# Fitting a nanobody to the helices of a hemerythrin-like protein

A helical surface that mixes charged and nonpolar groups poses a chemical problem. A binder must cover the greasy patches without stranding a charge or crowding the backbone. Here the target is a hemerythrin-like domain-containing protein from Burkholderiales, and the binder is a 116-residue nanobody. All structures and binding outcomes are computed, and none has been measured at the bench.

Target sequence: MDISRFMDHHVDILHSIREMRDHSKAGVAEHAGEISRAIMKLRSKVSLHLATENKVMYPAIYALQDPEITKLAHGFQDEMDGLARAFDGFCRRWRQARAVAEDPEGFRNDANTVIKALHQRIQRENMHFYPRLIQAA

Starting nanobody: EVQLVESGGGLVQAGGSLGLSCSASGLLLIIYMTGWYRQAPGKQREFVARIRGSGRIDYADTVKGRFTISRDNAKNTVYLQMNSLKPEDTAVYYCSSKIVGGGEYWGQGTLVTVSS

The predicted pose of the binder on its target:
């Protein structure tokens, strides 16, 4: 199982989060177009990553029939269902530049909750999940 | 900083009902495994109910059919509706949230007393 592919997806996602944050720091209303485009790019990267995890990574983990790794994977997979719903809602609320420009404070508050959770999830996977998968391989 | 705050405890007669809530700040309950535990005097803390990020729910056998756990994602709050209460349900009820590779958080607890 090629964990490096999933780590490459993480690098791409983190770069897109940084792009969105840089535009937000420069001024949410003034950069609403750039922010909405960055959100759609981030959505595409997250969608590809989740699809690849669900179709390739998780089935390969469960095929190992290792109770300890299976329990860990179930935990991460279950949490991602919740995060994916929150992230999908975030993208729907803010995909249009007008929505971002009309409510900059709402956007900032929402991003500080949902995008922070996404960033922290990536860190937990890199620190606590992927190393266990590498060792098991 | 993460904080879980329980509310809704009190005194109720046997056969009655009571609703507990657990409000969270500093975390999204939709991605955490969040549940209720209880501790009666002189006993060990025991599992009551939990709801996972996916929405999957588990109950202890002793409360199945009487208690209902639910989550309001907009309010970032988890609820425990307790019906058909018995004296043996008397305990301090704790809210707990856990995430894989991260923290496990507990509230301070809320007292539920069920009288005959």
């Amino acid at each position: 199982m090629d964990i490096s592919r999933f780590m490459d997806h993480h690098v791409d996602i983190l770069h897109s989060i940084r792009e969105m944050r840089d535009h937000s720091k420069a001024g949410v209303a003034e950069h609403a177009g750039e922010i909405s485009r960055a959100i759609m790019k981030l959505r595409s990267k997250v969608s590809l990553h989740l699809a690849t995890e669900n179709k390739v990574m998780y089935p390969a983990i469960y095929a190992l029939q290792d109770p300890e790794i299976t329990k860990l994977a179930h935990g991460f997979q279950d949490e991602m269902d919740g995060l994916a719903r929150a992230f999908d809602g975030f993208c729907r609320r803010w995909r249009q530049a007008r929505a971002v420009a009309e409510d900059p404070e709402g956007f900032r508050n929402d991003a500080n909750t949902v995008i922070k959770a996404l960033h922290q999830r990536i860190q937990r996977e890199n620190m606590h999940f992927y190393p266990r998968l590498i060792q098991a391989a | 900083e993460v904080q879980l705050v329980e509310s809704g405890g009190g005194l109720v007669q046997a056969g009655g009902s009571l609703g507990l809530s657990c409000s969270a700040s500093g975390l999204l309950l939709i991605i955490y495994m969040t549940g209720w535990y209880r501790q009666a005097p002189g006993k060990q803390r025991e599992f009551v109910a939990r709801i996972r990020g996916s929405g999957r729910i588990d109950y202890a056998d002793t409360v199945k059919g009487r208690f209902t756990i639910s989550r309001d994602n907009a309010k970032n709050t988890v609820y425990l509706q307790m019906n058909s209460l018995k004296p043996e349900d008397t305990a301090v009820y704790y809210c707990s949230s856990k995430i894989v590779g991260g923290g496990e958080y507990w509230g301070q607890g809320t007292l539920v007393t069920v009288s005959s």

Numbering runs sequentially along each chain and follows no antibody scheme. Initially, the binder's CDR1 loop lays Leu28 against target Thr113 and Val114, Ile30 against Gly82, and Ile31 against Leu83. In CDR2, Arg52, Gly53 and Ser54 gather around target Asp78. In CDR3, Ile99 and Val100 engage target Glu79 and Arg124, while Gly101 reaches His128.

Each trial mutates the binder and is compared with the template, the best design up to that point.

## Trial 1: I31L

I31L is predicted to bind far worse. Ile31 rests against target Leu83, but the leucine variant cannot be placed reliably on the target. Since these side chains are isomers, the position of the branch probably matters more than hydrophobicity alone.

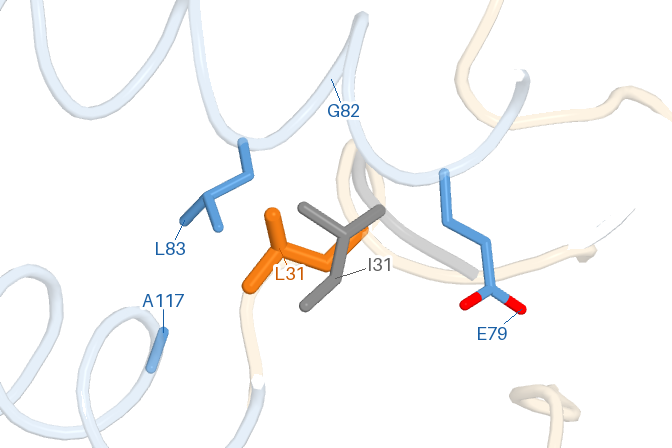
I31L near target Glu79, Gly82, Leu83 and Ala117, with the old side chain gray, the new one orange and target residues blue. Dashes in these pictures mark polar contacts in a single prediction; the text follows the consensus of the predictions, so the two can differ.

## Trial 2: I31F/G53D/G101Y

With I31F/G53D/G101Y, predicted binding is greatly reduced, and the pose is uncertain. Phenylalanine adds bulk beside target Leu83, aspartate brings a like charge toward Asp78, and tyrosine replaces a glycine bonded to His128. Any of these could be responsible.

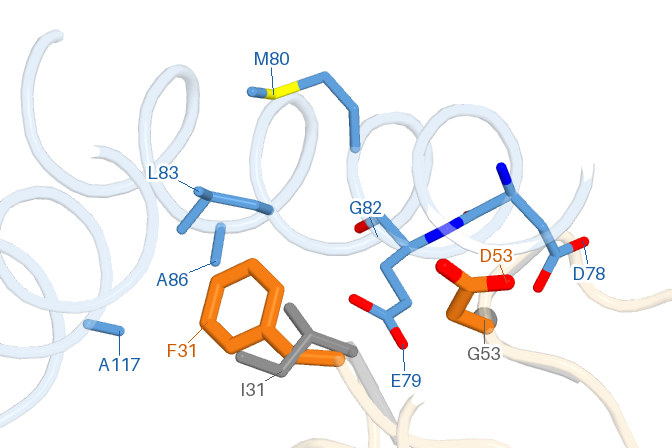
I31F and G53D, overlaid on the earlier pose, near target Asp78, Glu79, Gly82 and Leu83.

## Trial 3: M33P/G101E

M33P/G101E outperforms the template in silico and replaces it. Gly101 offered a backbone hydrogen bond to target His128, whereas Glu101 lies against Leu72, Phe76 and His128. Pro33 only grazes Asp78, where methionine had no steady contact. Binder Tyr32 now meets Glu79, while Ile99 leaves it and Ile30 loosens from Gly82. Broader coverage by Glu101 may explain the gain, though proline could also help by stiffening CDR1.

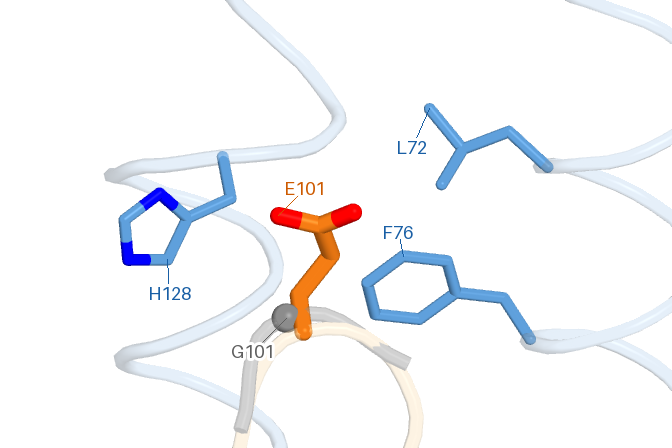
G101E beside target Leu72, Phe76 and His128.

## Trial 4: L29F/V100Y/E101G

L29F/V100Y/E101G is predicted to bind much worse, with no dependable pose. Leu29 has no steady contact to lose, but Val100 sits against target Gly75, Phe76 and Glu79, where tyrosine may be too large. Restoring Gly101 also removes the side chain that covers Leu72 and Phe76.

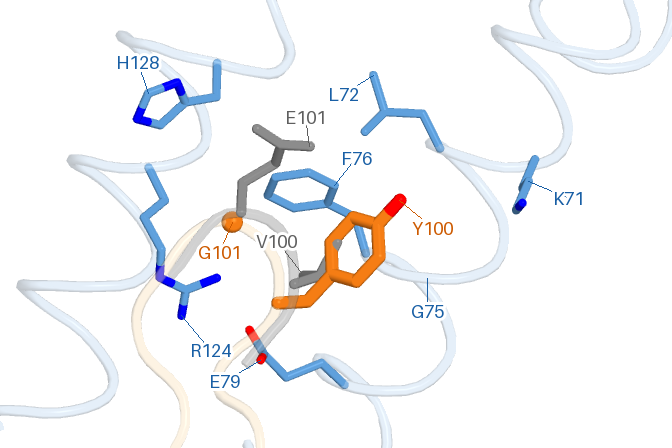
V100Y and E101G near target Leu72, Gly75, Phe76, Glu79 and His128.

## Trial 5: E101D

E101D reduces predicted binding. Aspartate still touches target Leu72 and Phe76 but no longer His128, and binder Ile99 loses Arg124. The charge is the same, so glutamate's extra methylene appears to supply useful reach.

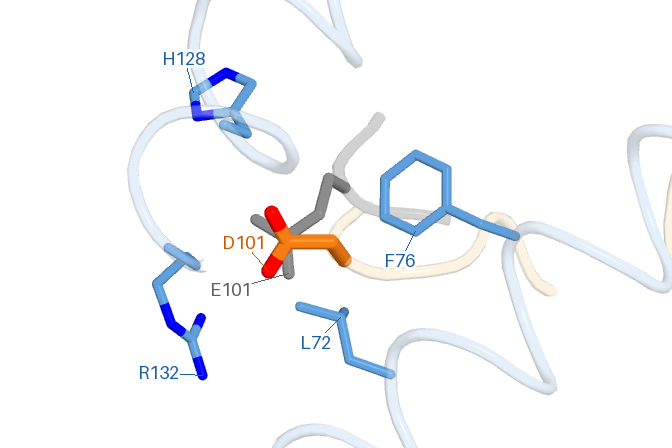
E101D beside target Leu72, Phe76 and His128.

## Trial 6: I30E

Predicted binding is improved by I30E, which joins the template. Ile30 only brushed target Gly82, Arg85 and Ala86. Glu30 settles against Arg85 and Ala86 and forms a salt bridge with the arginine. A loosely used hydrophobic residue thus gives way to a complementary charge, the likely source of the gain.

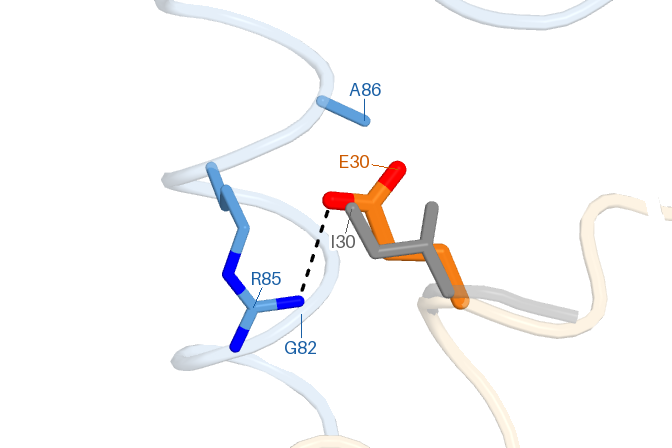
I30E beside target Gly82, Arg85 and Ala86.

## Trial 7: S54P/V100I

S54P/V100I underperforms in silico. Ile100 keeps valine's contacts, so suspicion falls on Pro54. Lacking both a hydroxyl and an amide hydrogen, it gives up serine's hydrogen bonds to target Asp78, leaves Asp81 and merely skims Arg85. Binder Glu30 also loses its salt bridge, and Arg52 its contact with Asp78.

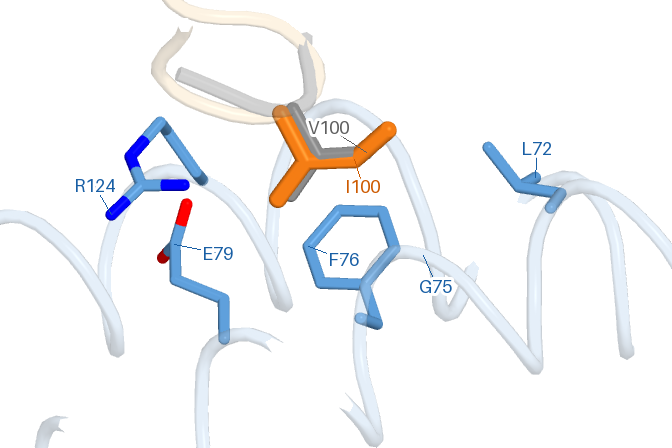
V100I among target Gly75, Phe76, Glu79 and Arg124.

## Trial 8: E30Y/G53S/S54G

E30Y/G53S/S54G is predicted to bind far worse. Tyr30 retains target Ala86 but cannot form the salt bridge to Arg85. Gly54 keeps only a backbone bond to Asp78, and binder Leu28 slips off Val114. Ser53 adds hydrogen bonds to the backbone of Asp78 and Gly82, apparently without offsetting these losses.

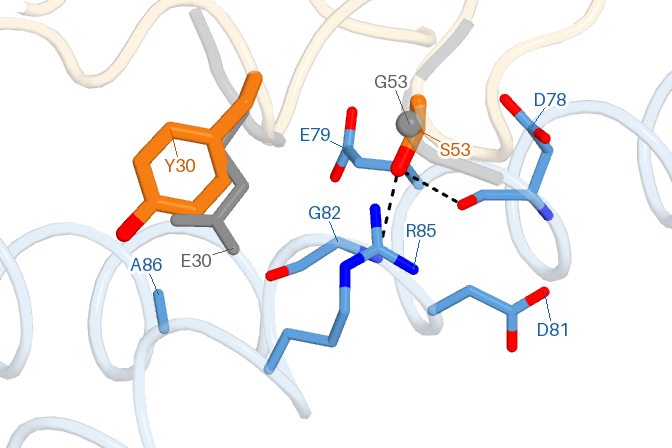
G53S and E30Y near target Asp78, Gly82, Arg85 and Ala86.

## Trial 9: S54R/G102L

For S54R/G102L, predicted binding is reduced. Arg54 trades serine's hydrogen bonds to target Asp78 for a salt bridge with Asp81, and binder Arg52 gains one with Asp78. Leu102, like glycine, hardly reaches Arg124. The contacts do not clearly explain the decline, but new charge pairs evidently guarantee no benefit.

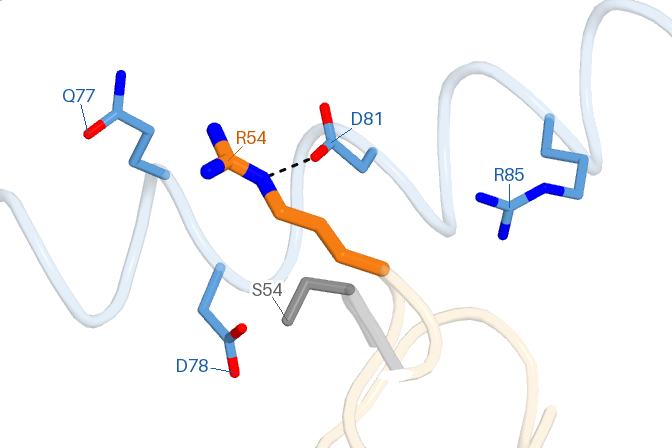
S54R near target Asp78, Asp81 and Arg85.

## Trial 10: L28F/E30Y/G53T

L28F/E30Y/G53T underperforms badly in silico and yields no trustworthy pose. It enlarges the leucine that meets target Thr113 and Val114, removes the charge facing Arg85, and puts a branched side chain where glycine bonds to Asp78 and Arg85. Their separate costs are unknown.

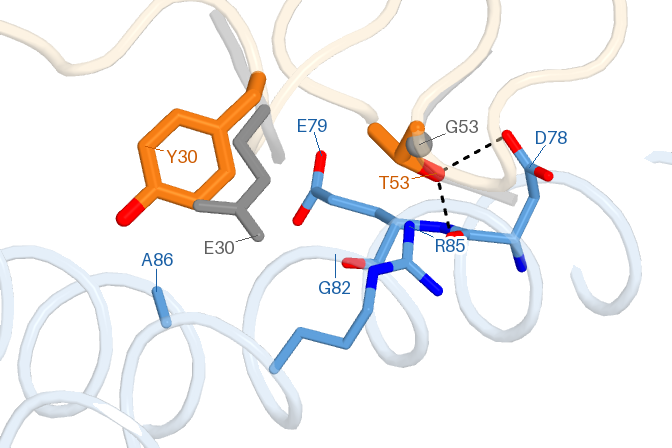
G53T and E30Y near target Asp78, Gly82, Arg85 and Ala86.

## Trial 11: L28G/Y32T/G53R

L28G/Y32T/G53R also greatly reduces predicted binding, leaving the placement unresolved. Gly28 has no side chain to offer target Thr113 and Val114, and threonine replaces the ring that rests on Glu79. Arg53 could complement Asp78, but it is bulky and shares the charge of nearby Arg85.

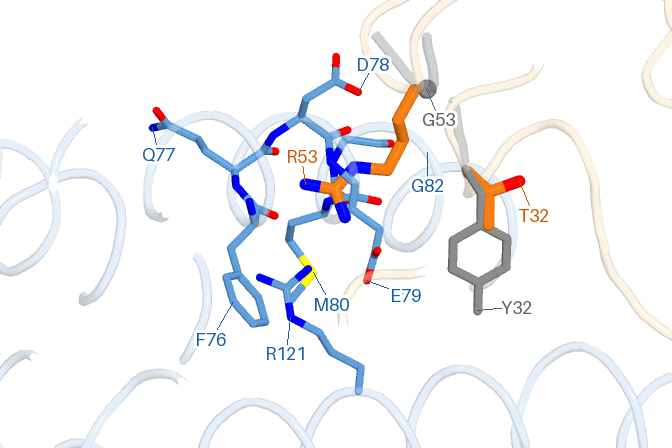
G53R and Y32T, overlaid on the earlier pose, near target Asp78, Glu79, Asp81 and Gly82.

## Trial 12: G53S

G53S alone is predicted to bind worse. Serine keeps the backbone bond to target Arg85 and now bonds to the backbone of Asp78. However, binder Glu30 loses its close fit against Arg85 and Ala86, and Ile31 leaves Gly82. Even a small side chain here seems to displace the neighboring CDR1.

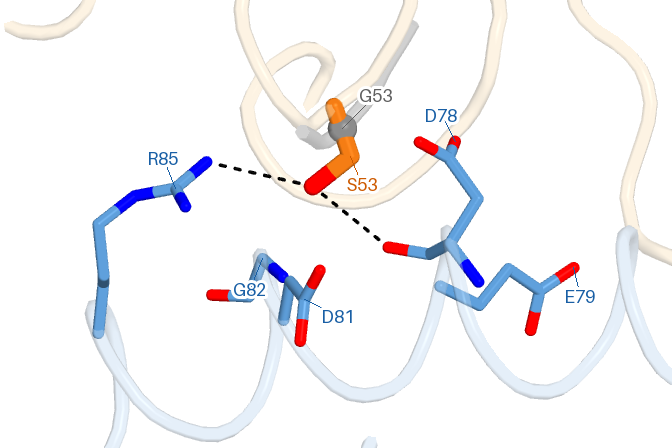
G53S near target Asp78, Gly82 and Arg85.

## Trial 13: E30V/V100L

Predicted binding falls sharply with E30V/V100L. Val30 loses the salt bridge and makes only glancing contact around target Arg85. Leu100 keeps the backbone bonds to Glu79 and Arg124, but its side chain shifts from Glu79 toward Leu72. Binder Ser54 also leaves Asp81. Lost charge pairing and altered shape may both contribute.

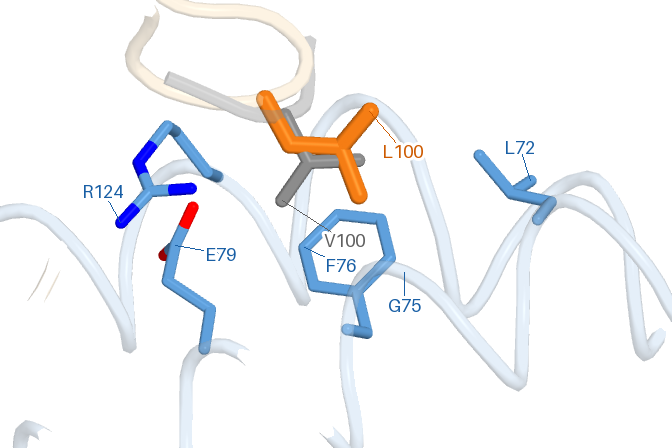
V100L among target Leu72, Gly75, Phe76, Glu79 and Arg124.

## Trial 14: E30I/V100A

E30I/V100A underperforms the template in silico. Ile30 touches target Gly82 and Ala86 but forfeits the salt bridge, whose value trial 6 suggests. Ala100 still meets Gly75 and Phe76, yet loses the side-chain contact with Glu79 and the backbone bond to Arg124. Alanine may underfill this space.

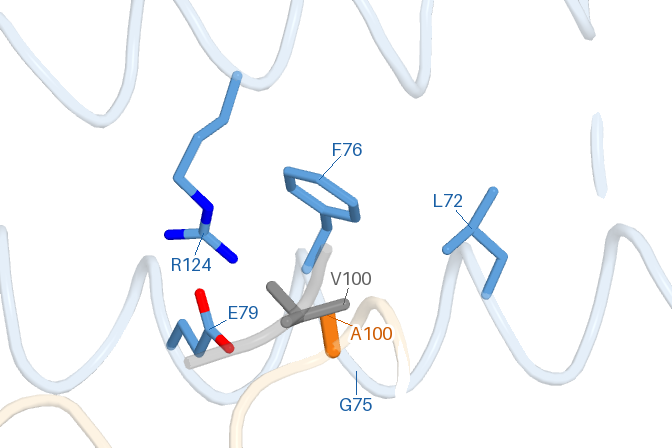
V100A among target Gly75, Phe76, Glu79 and Arg124.

## Trial 15: Y32L/G53N/V100I

Y32L/G53N/V100I is predicted to bind much worse, and no convincing complex emerges. Ile100 preserved the local contacts in trial 7, so the likelier causes are removal of the Tyr32 ring from target Glu79 and crowding by Asn53 near Asp78.

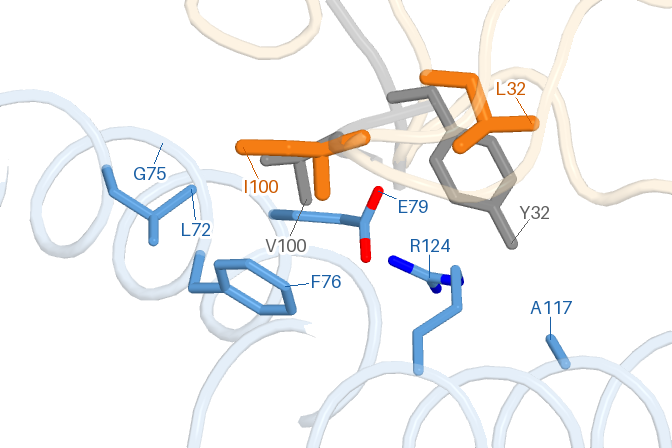
V100I and Y32L near target Gly75, Phe76, Glu79 and Arg124.

## Trial 16: S54K/V100S

With S54K/V100S, predicted binding is reduced. Lys54 exchanges the hydrogen bonds to target Asp78 for a salt bridge with Asp81, and binder Arg52 pairs with Asp78, echoing trial 9. Ser100 keeps its backbone bonds but no longer lies against Phe76 or Glu79, suggesting too little bulk. Binder Glu30 also loosens from Arg85 and Ala86.

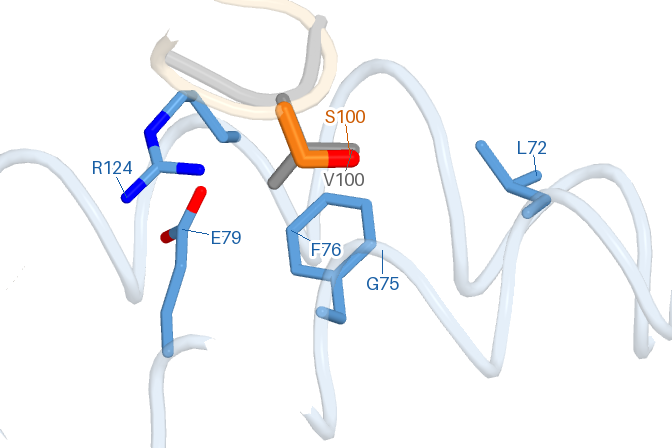
V100S among target Gly75, Phe76, Glu79 and Arg124.

## Trial 17: G26S/I99M/V100T

G26S/I99M/V100T is predicted to bind better and becomes the template. Position 26 still makes no steady contact, and Met99 meets target Arg124 as isoleucine did. Thr100 preserves valine's branched shape, its fit against Gly75 and Phe76, and its backbone bonds. Its hydroxyl adds hydrogen bonds to Glu79 and the Gly75 backbone. These plausibly outweigh looser contact between binder Glu30 and Arg85 and between Ser54 and Asp81, although threonine is not tested alone.

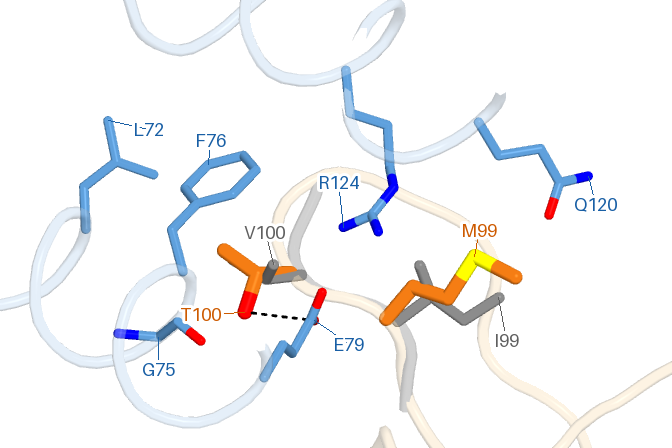
V100T and I99M near target Gly75, Phe76, Glu79 and Arg124.

## What this target asks of a binder

The best design overall carries G26S/I30E/M33P/I99M/V100T/G101E. It is predicted to bind far better than the starting nanobody, with a confidently modelled interface.

Final nanobody: EVQLVESGGGLVQAGGSLGLSCSASSLLLEIYPTGWYRQAPGKQREFVARIRGSGRIDYADTVKGRFTISRDNAKNTVYLQMNSLKPEDTAVYYCSSKMTEGGEYWGQGTLVTVSS

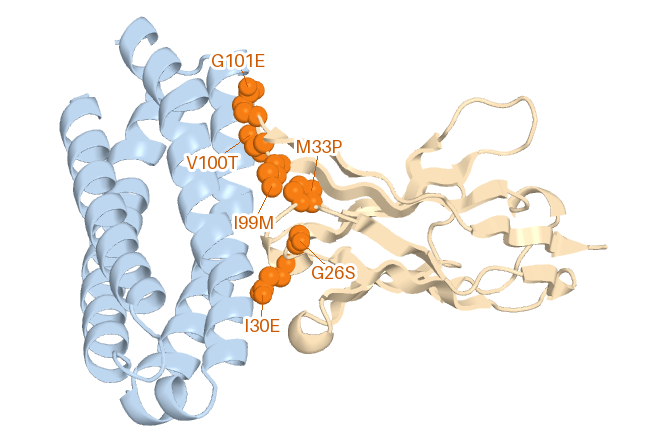
The final complex, with the target pale blue, the binder pale orange and side chains that differ from the start shown as orange spheres.

In CDR1, the predictions favor glutamate at 30 to pair with target Arg85, and isoleucine at 31 against Glu79, Gly82 and Leu83. Leu28 covers Thr113 and Val114, and Tyr32 rests on Glu79, although neither is varied alone.

In CDR2, they favor glycine at 53, whose backbone bonds to target Arg85, while binder Arg52 meets Asp78. No tested replacement improves on Ser54, though it has no steady contact in the final model. Framework Arg71 remains near target Arg85, a possible source of repulsion.

In CDR3, they favor a compact, branched residue at 100 against target Gly75 and Phe76, with its backbone bonded to Glu79 and Arg124. Threonine offers both this shape and a hydroxyl. Beside it, Met99 covers Arg124, and position 101 benefits from glutamate's length across Leu72, Phe76 and His128.

The single mutations argue against leucine at 31, even a small side chain at 53, and a shorter acid at 101. Less directly, the combinations discourage losing the charge at 30, placing proline or long cations at 54, and making residue 100 much larger or smaller. Overall, the predictions favor polar groups that reach a partner while preserving the fit of the surrounding loops.